# Redesigning an antibody Fv against a muconolactone isomerase domain protein

The target was a muconolactone isomerase domain-containing protein from Sphingobacteriales bacterium UPWRP_1.

Target sequence: MSLYMIDIQLPDDFTPDFIELIPYQRAHIDQLMNNGKVVSYSLAANRSKLWVIIDADNRREVYDILSGFPIFDYIKPIVSELAFHNHAEHGLLQFSLN

Starting Fv, numbered sequentially along each chain: VH: QVQLVQSGAEVKKPGESLKISCKGSGYTFTDNRVGWVRQKPGKGLEWVGIIFPEQDYTRYSPSFQGLVTFSADKSSSTAYLQWSSLQASDTAIYYCARKGHGEIPFAFDVWGQGTTVTVSS VL: QSVLTQPPSASGTPGQRVTISCSGGSSIIDIRGINWYQQLPATAPKLLIYNGNNRASGVSDRFSGSKSGTSASLAISGLQSVDEADYFCAARDRYSVISLFGGGTKLTVL

Folding the sequences together gives this model.
Amino acid sequence: MSLYMIDIQLPDDFTPDFIELIPYQRAHIDQLMNNGKVVSYSLAANRSKLWVIIDADNRREVYDILSGFPIFDYIKPIVSELAFHNHAEHGLLQFSLN
Amino acid sequence: QVQLVQSGAEVKKPGESLKISCKGSGYTFTDNRVGWVRQKPGKGLEWVGIIFPEQDYTRYSPSFQGLVTFSADKSSSTAYLQWSSLQASDTAIYYCARKGHGEIPFAFDVWGQGTTVTVSS
Amino acid sequence: QSVLTQPPSASGTPGQRVTISCSGGSSIIDIRGINWYQQLPATAPKLLIYNGNNRASGVSDRFSGSKSGTSASLAISGLQSVDEADYFCAARDRYSVISLFGGGTKLTVL
């Protein structure tokens, strides 16, 4: 089990055909988050990039997961295996000393 | 000019191995995925599978899983389709085709001329 | 798994408009559209229409595509004898790279 950072350059122009896929893409990736395969995803403010963290056993599983994305034919993901991933936990930060 | 040029016709016996080639030119080979399509005599088109040459990732149609192997040589811009043991039912024309990207991401925009494979005793 | 269904044949006379239908399961057609390929006798397929209604570069404006729900159509206006060919619809599965082809329609120009 490893974490992978996925760097996705989105199309320069959101054609009507691409726009039609967005609701399906959001539903699909949220489902993958609910089942633990997608740890997180982030969209750039200018909508040029999507970053996804995937929990997978190997790179083949990462590509199997990515190939299921409704938008997959519009993207050429760059996949990097992570040595670690740290983030701030808001719930942990709420454990203040009273 | 973007082209896919396939290796020549093959006549084989059942049980023999075979490797056929598909050479791309006129574009950056690793920018595009390459699909393989079978057409049996007098029949329609069947998707065999796809290879991502840059990522060395392959996906096969369920009907072909375990029966064929794809590979690619990035330095020669060539994709390969191979069988370890041909059957008479493998007799067909095999096309390679490039997946478009950008504006035509779902379609095979450039096709090879096809390689005729005949398997008979 | 999913199947793309086309009529096995179609016909028309020169100058007429002909349509060829393609239908499939909702997981294939409703969001990804349909590609259309022309195969002239003894030649490789050629892309005509991609993603339902977009003409490939260099394709005559006599060819057009449309989609509605789980159905798609290829239309050929001003039918010519050179249009006599096999026509295949194709789509990609919604959640995989698996592609499907319809059974093909043999168009005869009378």

All structures and outcomes here came from computation, not from experiment.

## Round 1: heavy Y57F

What heavy Y57F did, basically, was reduce predicted binding. In CDR-H2, heavy Tyr57 had lain against target Arg60, Tyr63 and Asp64 and hydrogen-bonded to the aspartate. Phenylalanine gave no reliable pose, but it lacks only the hydroxyl, so that bond probably mattered. The starting Fv remained the working design.

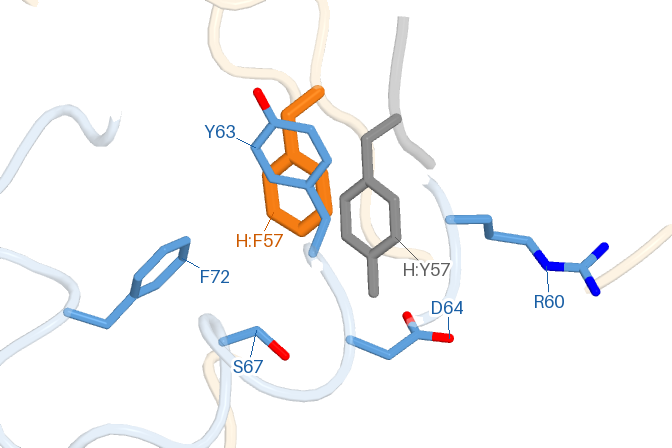
Heavy Y57F, with the old side chain gray, the new one orange, and target Arg60, Tyr63, Asp64, Ser67 and Phe72 blue. These views use one predicted model apiece and draw its polar contacts as dashes; the discussion ignores those that don't recur across predictions.

## Round 2: heavy Y57V

With heavy Y57V, the Fv ranked far below the working design in predicted binding. Again the complex could not be modelled with confidence. Valine gives up the ring as well as the hydroxyl, so the steeper fall suggested that both contributed against this target helix. Tyrosine stayed.

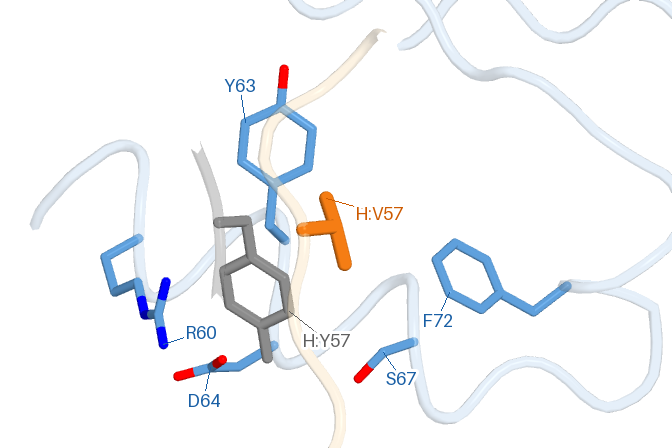
Heavy Y57V beside target Arg60, Tyr63 and Asp64.

## Round 3: light R94L

For light R94L, the predicted change in binding was an increase. Light Arg94, in CDR-L3, had only grazed target Tyr24 and Gly68, whereas leucine settled against Tyr24. A compact hydrophobic side chain presumably suited the aromatic ring better than a long, charged one. The replacement entered the working design.

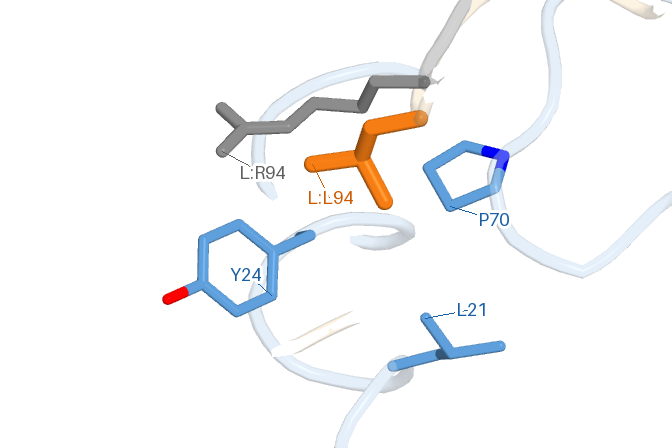
Light R94L with target Leu21, Tyr24 and Pro70.

## Round 4: light Y95Q

Our model suggested that light Y95Q severely hindered recognition of the target. Light Tyr95, next along CDR-L3, had rested on target His28 and Pro70. Glutamine produced no trustworthy pose, so I could only infer that a flexible amide was a poor substitute for a broad ring against those two cyclic side chains. It was not kept.

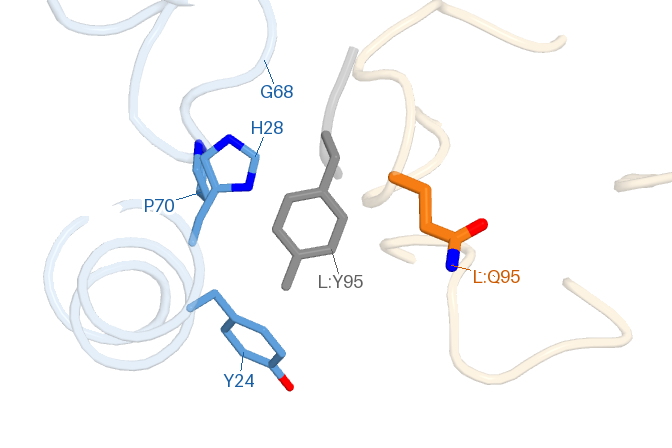
Light Y95Q with target Tyr24, His28, Gly68 and Pro70.

## Round 5: heavy Q55E

Heavy Q55E yielded a binder expected to grip the target more firmly than the working design did. Both glutamine and glutamate leaned on target Tyr63 from CDR-H2, while elsewhere heavy Thr30 gained a backbone hydrogen bond to target Lys76. The new charge formed no salt bridge, so the benefit may have been indirect. Glutamate was carried forward.

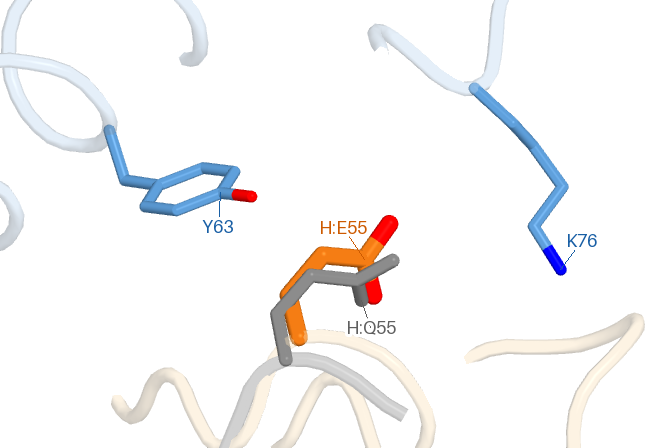
Heavy Q55E with target Tyr63 and Lys76.

## Round 6: heavy H101K

Heavy H101K basically left predicted binding as it was. In CDR-H3, heavy His101 had packed against target Lys76, and the incoming lysine found no lasting partner. That contact apparently counted for little, though the working design retained histidine.

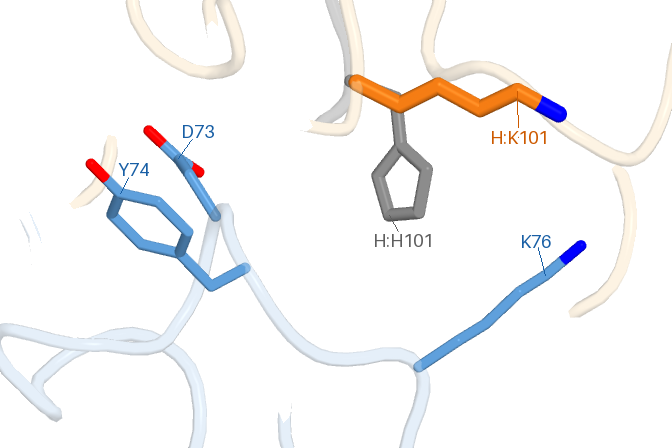
Heavy H101K near target Asp73, Tyr74 and Lys76.

## Round 7: light Y95Q

With light Y95Q, now tried alongside heavy Glu55, the Fv was predicted to rank far below the working design. Glutamine held neither target His28 nor Pro70. The damage also spread: light Ile31 and Leu94 came off target Tyr24, and light Arg92 stopped packing against target Asp73. The tyrosine seemed to brace the surrounding light-chain contacts, and it stayed.

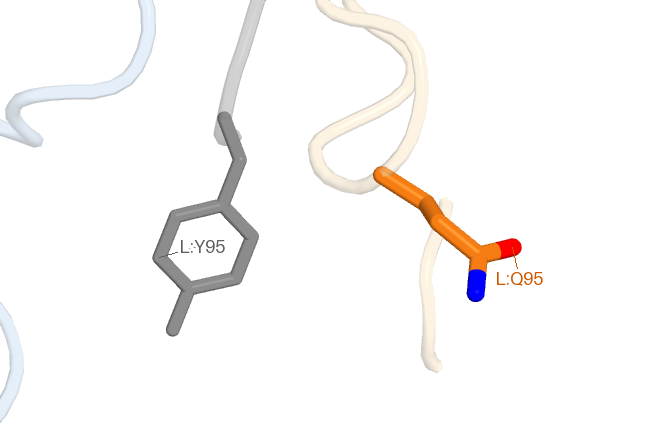
Light Y95Q, with the old binder laid onto the new pose and no target residue close enough to draw.

## Round 8: heavy D31L

The computed effect of heavy D31L was a decrease in binding. Aspartate and leucine alike only brushed target Lys76 from CDR-H1, and heavy His101 lost its contact with that lysine. Since the same loss was tolerated in round 6, the contacts explained little. Perhaps an acid near the lysine helped electrostatically. Aspartate was retained.

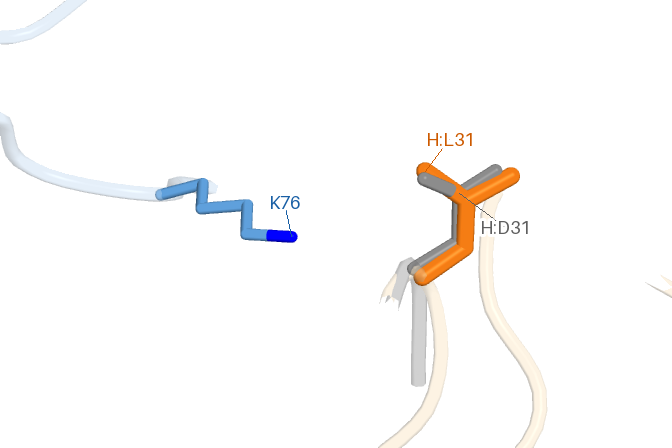
Heavy D31L beside target Lys76.

## Round 9: heavy G102F

Our model indicated that heavy G102F made little difference to recognition. Heavy Gly102, in CDR-H3, had skimmed target Tyr74. For all its bulk, phenylalanine made only glancing contact with target Asp73 and Tyr74, and heavy His101 slipped off target Lys76. The ring apparently found nowhere to bury itself, and it was not adopted.

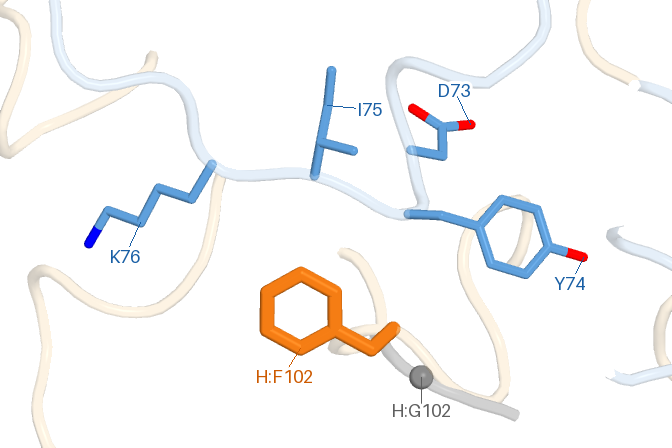
Heavy G102F with target Asp73, Tyr74, Ile75 and Lys76.

## Round 10: heavy F106G

Heavy F106G gave a binder with a firmer predicted grip than the working design. Heavy Phe106, in CDR-H3, had pressed on target Asp73 and Tyr74, while glycine scarcely reached Asp73. Around that aspartate, light Arg32 gained a salt bridge, heavy Arg33 lost one, and light Arg92 lost its packing. The hydrogen bond to target Asp17 passed from light Asn51 to light Asn54, and light Asp30 came close to the like charge of target Glu20.

Removing a hydrophobic ring beside a carboxylate may have let the polar groups settle better, but these mixed changes offered no single explanation. Glycine joined the working design.

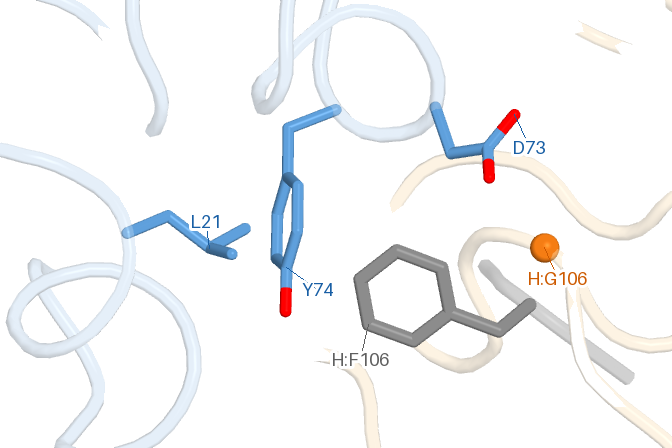
Heavy F106G with target Leu21, Asp73 and Tyr74.

## Round 11: heavy R33W

What heavy R33W did, in essence, was weaken modelled binding. From CDR-H1, heavy Arg33 had lain on target Phe72 and hydrogen-bonded to the backbone of Phe72 and Ile75. Tryptophan preserved only the packing. Heavy Phe52 moved from target Phe72 to Tyr63, and heavy Thr30 and His101 both let go of target Lys76.

New salt bridges, from heavy Glu55 to target Arg59 and from heavy Lys99 to target Asp73, did not compensate. Arginine's bonds to the backbone probably held this region in register, and it stayed.

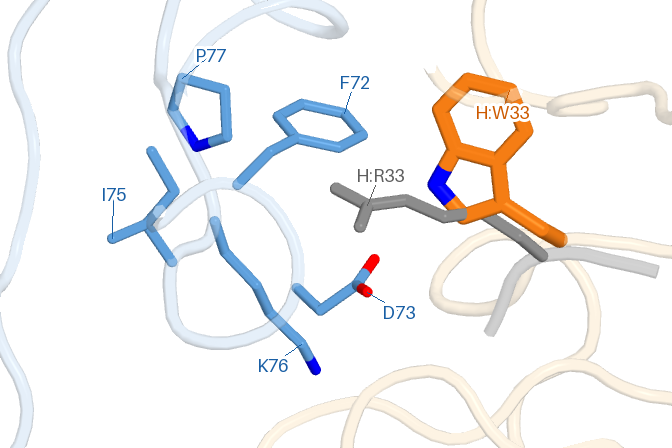
Heavy R33W with target Phe72, Asp73, Ile75, Lys76 and Pro77.

## Round 12: light R32K

With light R32K, the Fv ranked about level with the working design in predicted binding. Like arginine, lysine reached from CDR-L1 to hydrogen-bond with the backbone of target Pro70 and pair with target Asp73. It also packed against target Leu21, light Arg92 regained its packing on target Asp73, and light Asp30 drew away from target Glu20. These extras brought no net gain. Either cation seemed adequate, and arginine remained.

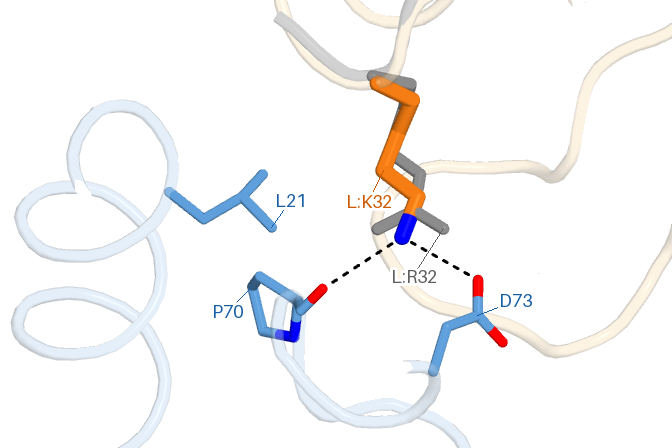
Light R32K with target Leu21, Pro70 and Asp73.

## Round 13: light I31A

For light I31A, the predicted change in binding was essentially none. Light Ile31, in CDR-L1, had touched target Tyr24, and alanine made no stable contact. The like-charge approach of light Asp30 to target Glu20 also disappeared. Either the effects cancelled or the packing was dispensable. The working design kept isoleucine.

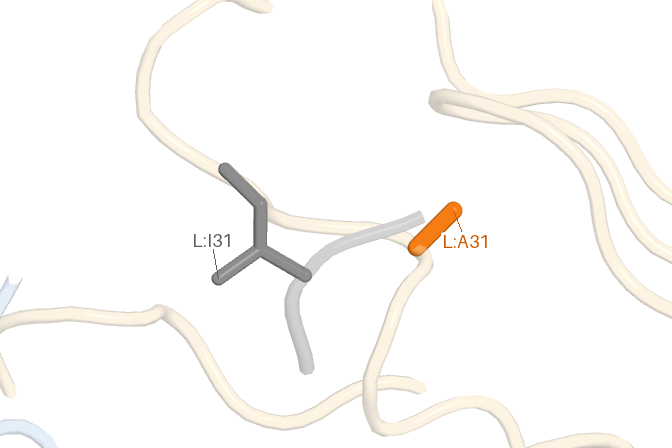
Light I31A, with the old binder superposed on the new pose and no target residue near enough to show.

## Round 14: light R32W

Our model suggested that light R32W hindered recognition. Tryptophan lost both the hydrogen bond to the target Pro70 backbone and the salt bridge to target Asp73, and made no steady contact of its own. Light Asp30 again left target Glu20, without rescuing the design. Given that lysine had been tolerated, the position appeared to need a flexible cation. The replacement was dropped.

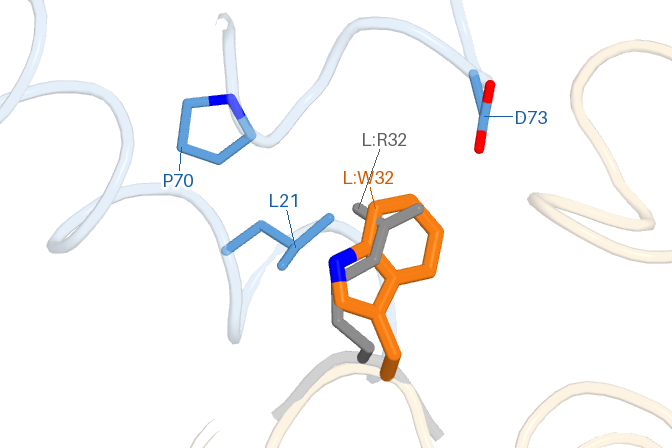
Light R32W with target Leu21, Pro70 and Asp73.

## Round 15: light Y95R

Light Y95R yielded a binder predicted to grip far less firmly than the working design. Arginine did not take over the tyrosine's hold on target His28 and Pro70. Light Ile31 left target Tyr24, and light Arg32 traded its salt bridge with target Asp73 for packing on target Glu20, from which light Asp30 withdrew.

Heavy Arg59 and Lys99 gained salt bridges to target Asp64 and Asp73, respectively. As with glutamine, however, losing the ring seemed to unseat the light chain, and tyrosine was kept.

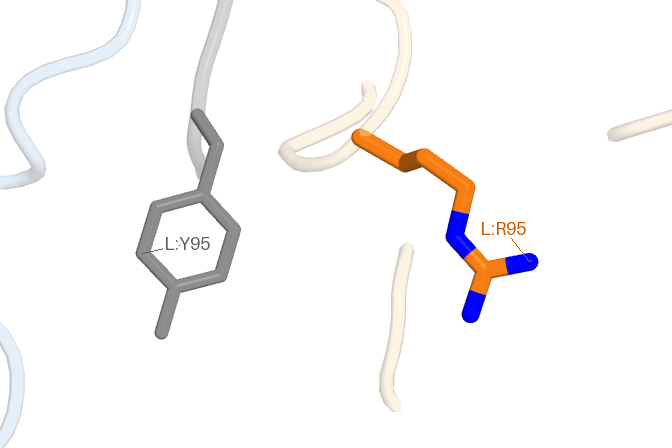
Light Y95R, with the old binder overlaid on the new pose and no target residue within drawing range.

## The final design and what the target wanted

The best design combined light R94L with heavy Q55E/F106G. It ranked far above the start in predicted binding, and its interface was modelled with confidence.

Final sequence: VH: QVQLVQSGAEVKKPGESLKISCKGSGYTFTDNRVGWVRQKPGKGLEWVGIIFPEEDYTRYSPSFQGLVTFSADKSSSTAYLQWSSLQASDTAIYYCARKGHGEIPGAFDVWGQGTTVTVSS VL: QSVLTQPPSASGTPGQRVTISCSGGSSIIDIRGINWYQQLPATAPKLLIYNGNNRASGVSDRFSGSKSGTSASLAISGLQSVDEADYFCAARDLYSVISLFGGGTKLTVL

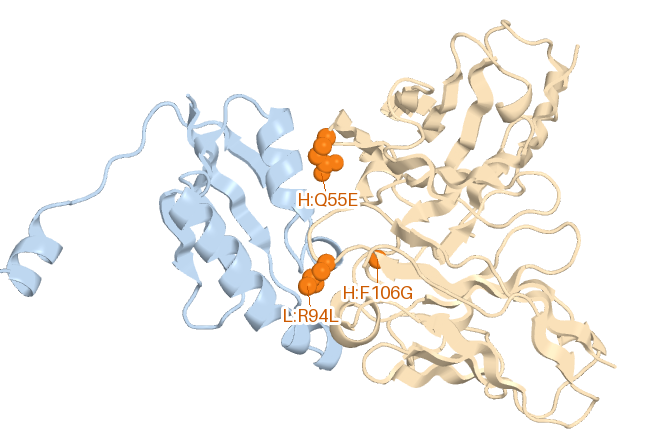
The final complex, with the target pale blue, the binder pale orange and the side chains that differ from the start as orange spheres.

Above all, the predictions favored two tyrosines: light Tyr95 against target His28 and Pro70, and heavy Tyr57 against target Arg60, Tyr63 and Asp64, hydroxyl included. They also favored heavy Arg33 for bonding to the backbone of target Phe72 and Ile75, and arginine or lysine at light 32 for target Pro70 and Asp73. Light Arg92 paired with that aspartate too, but was never varied.

The predicted gains came from leucine at light 94, which ended up against target Tyr24 and Pro70, glutamate at heavy 55, and glycine in place of the ring at heavy 106. Heavy 101, heavy 102 and light 31 each tolerated the one replacement tried. The predictions argued against replacing either tyrosine, putting tryptophan at heavy 33 or light 32, and exchanging heavy Asp31 for leucine.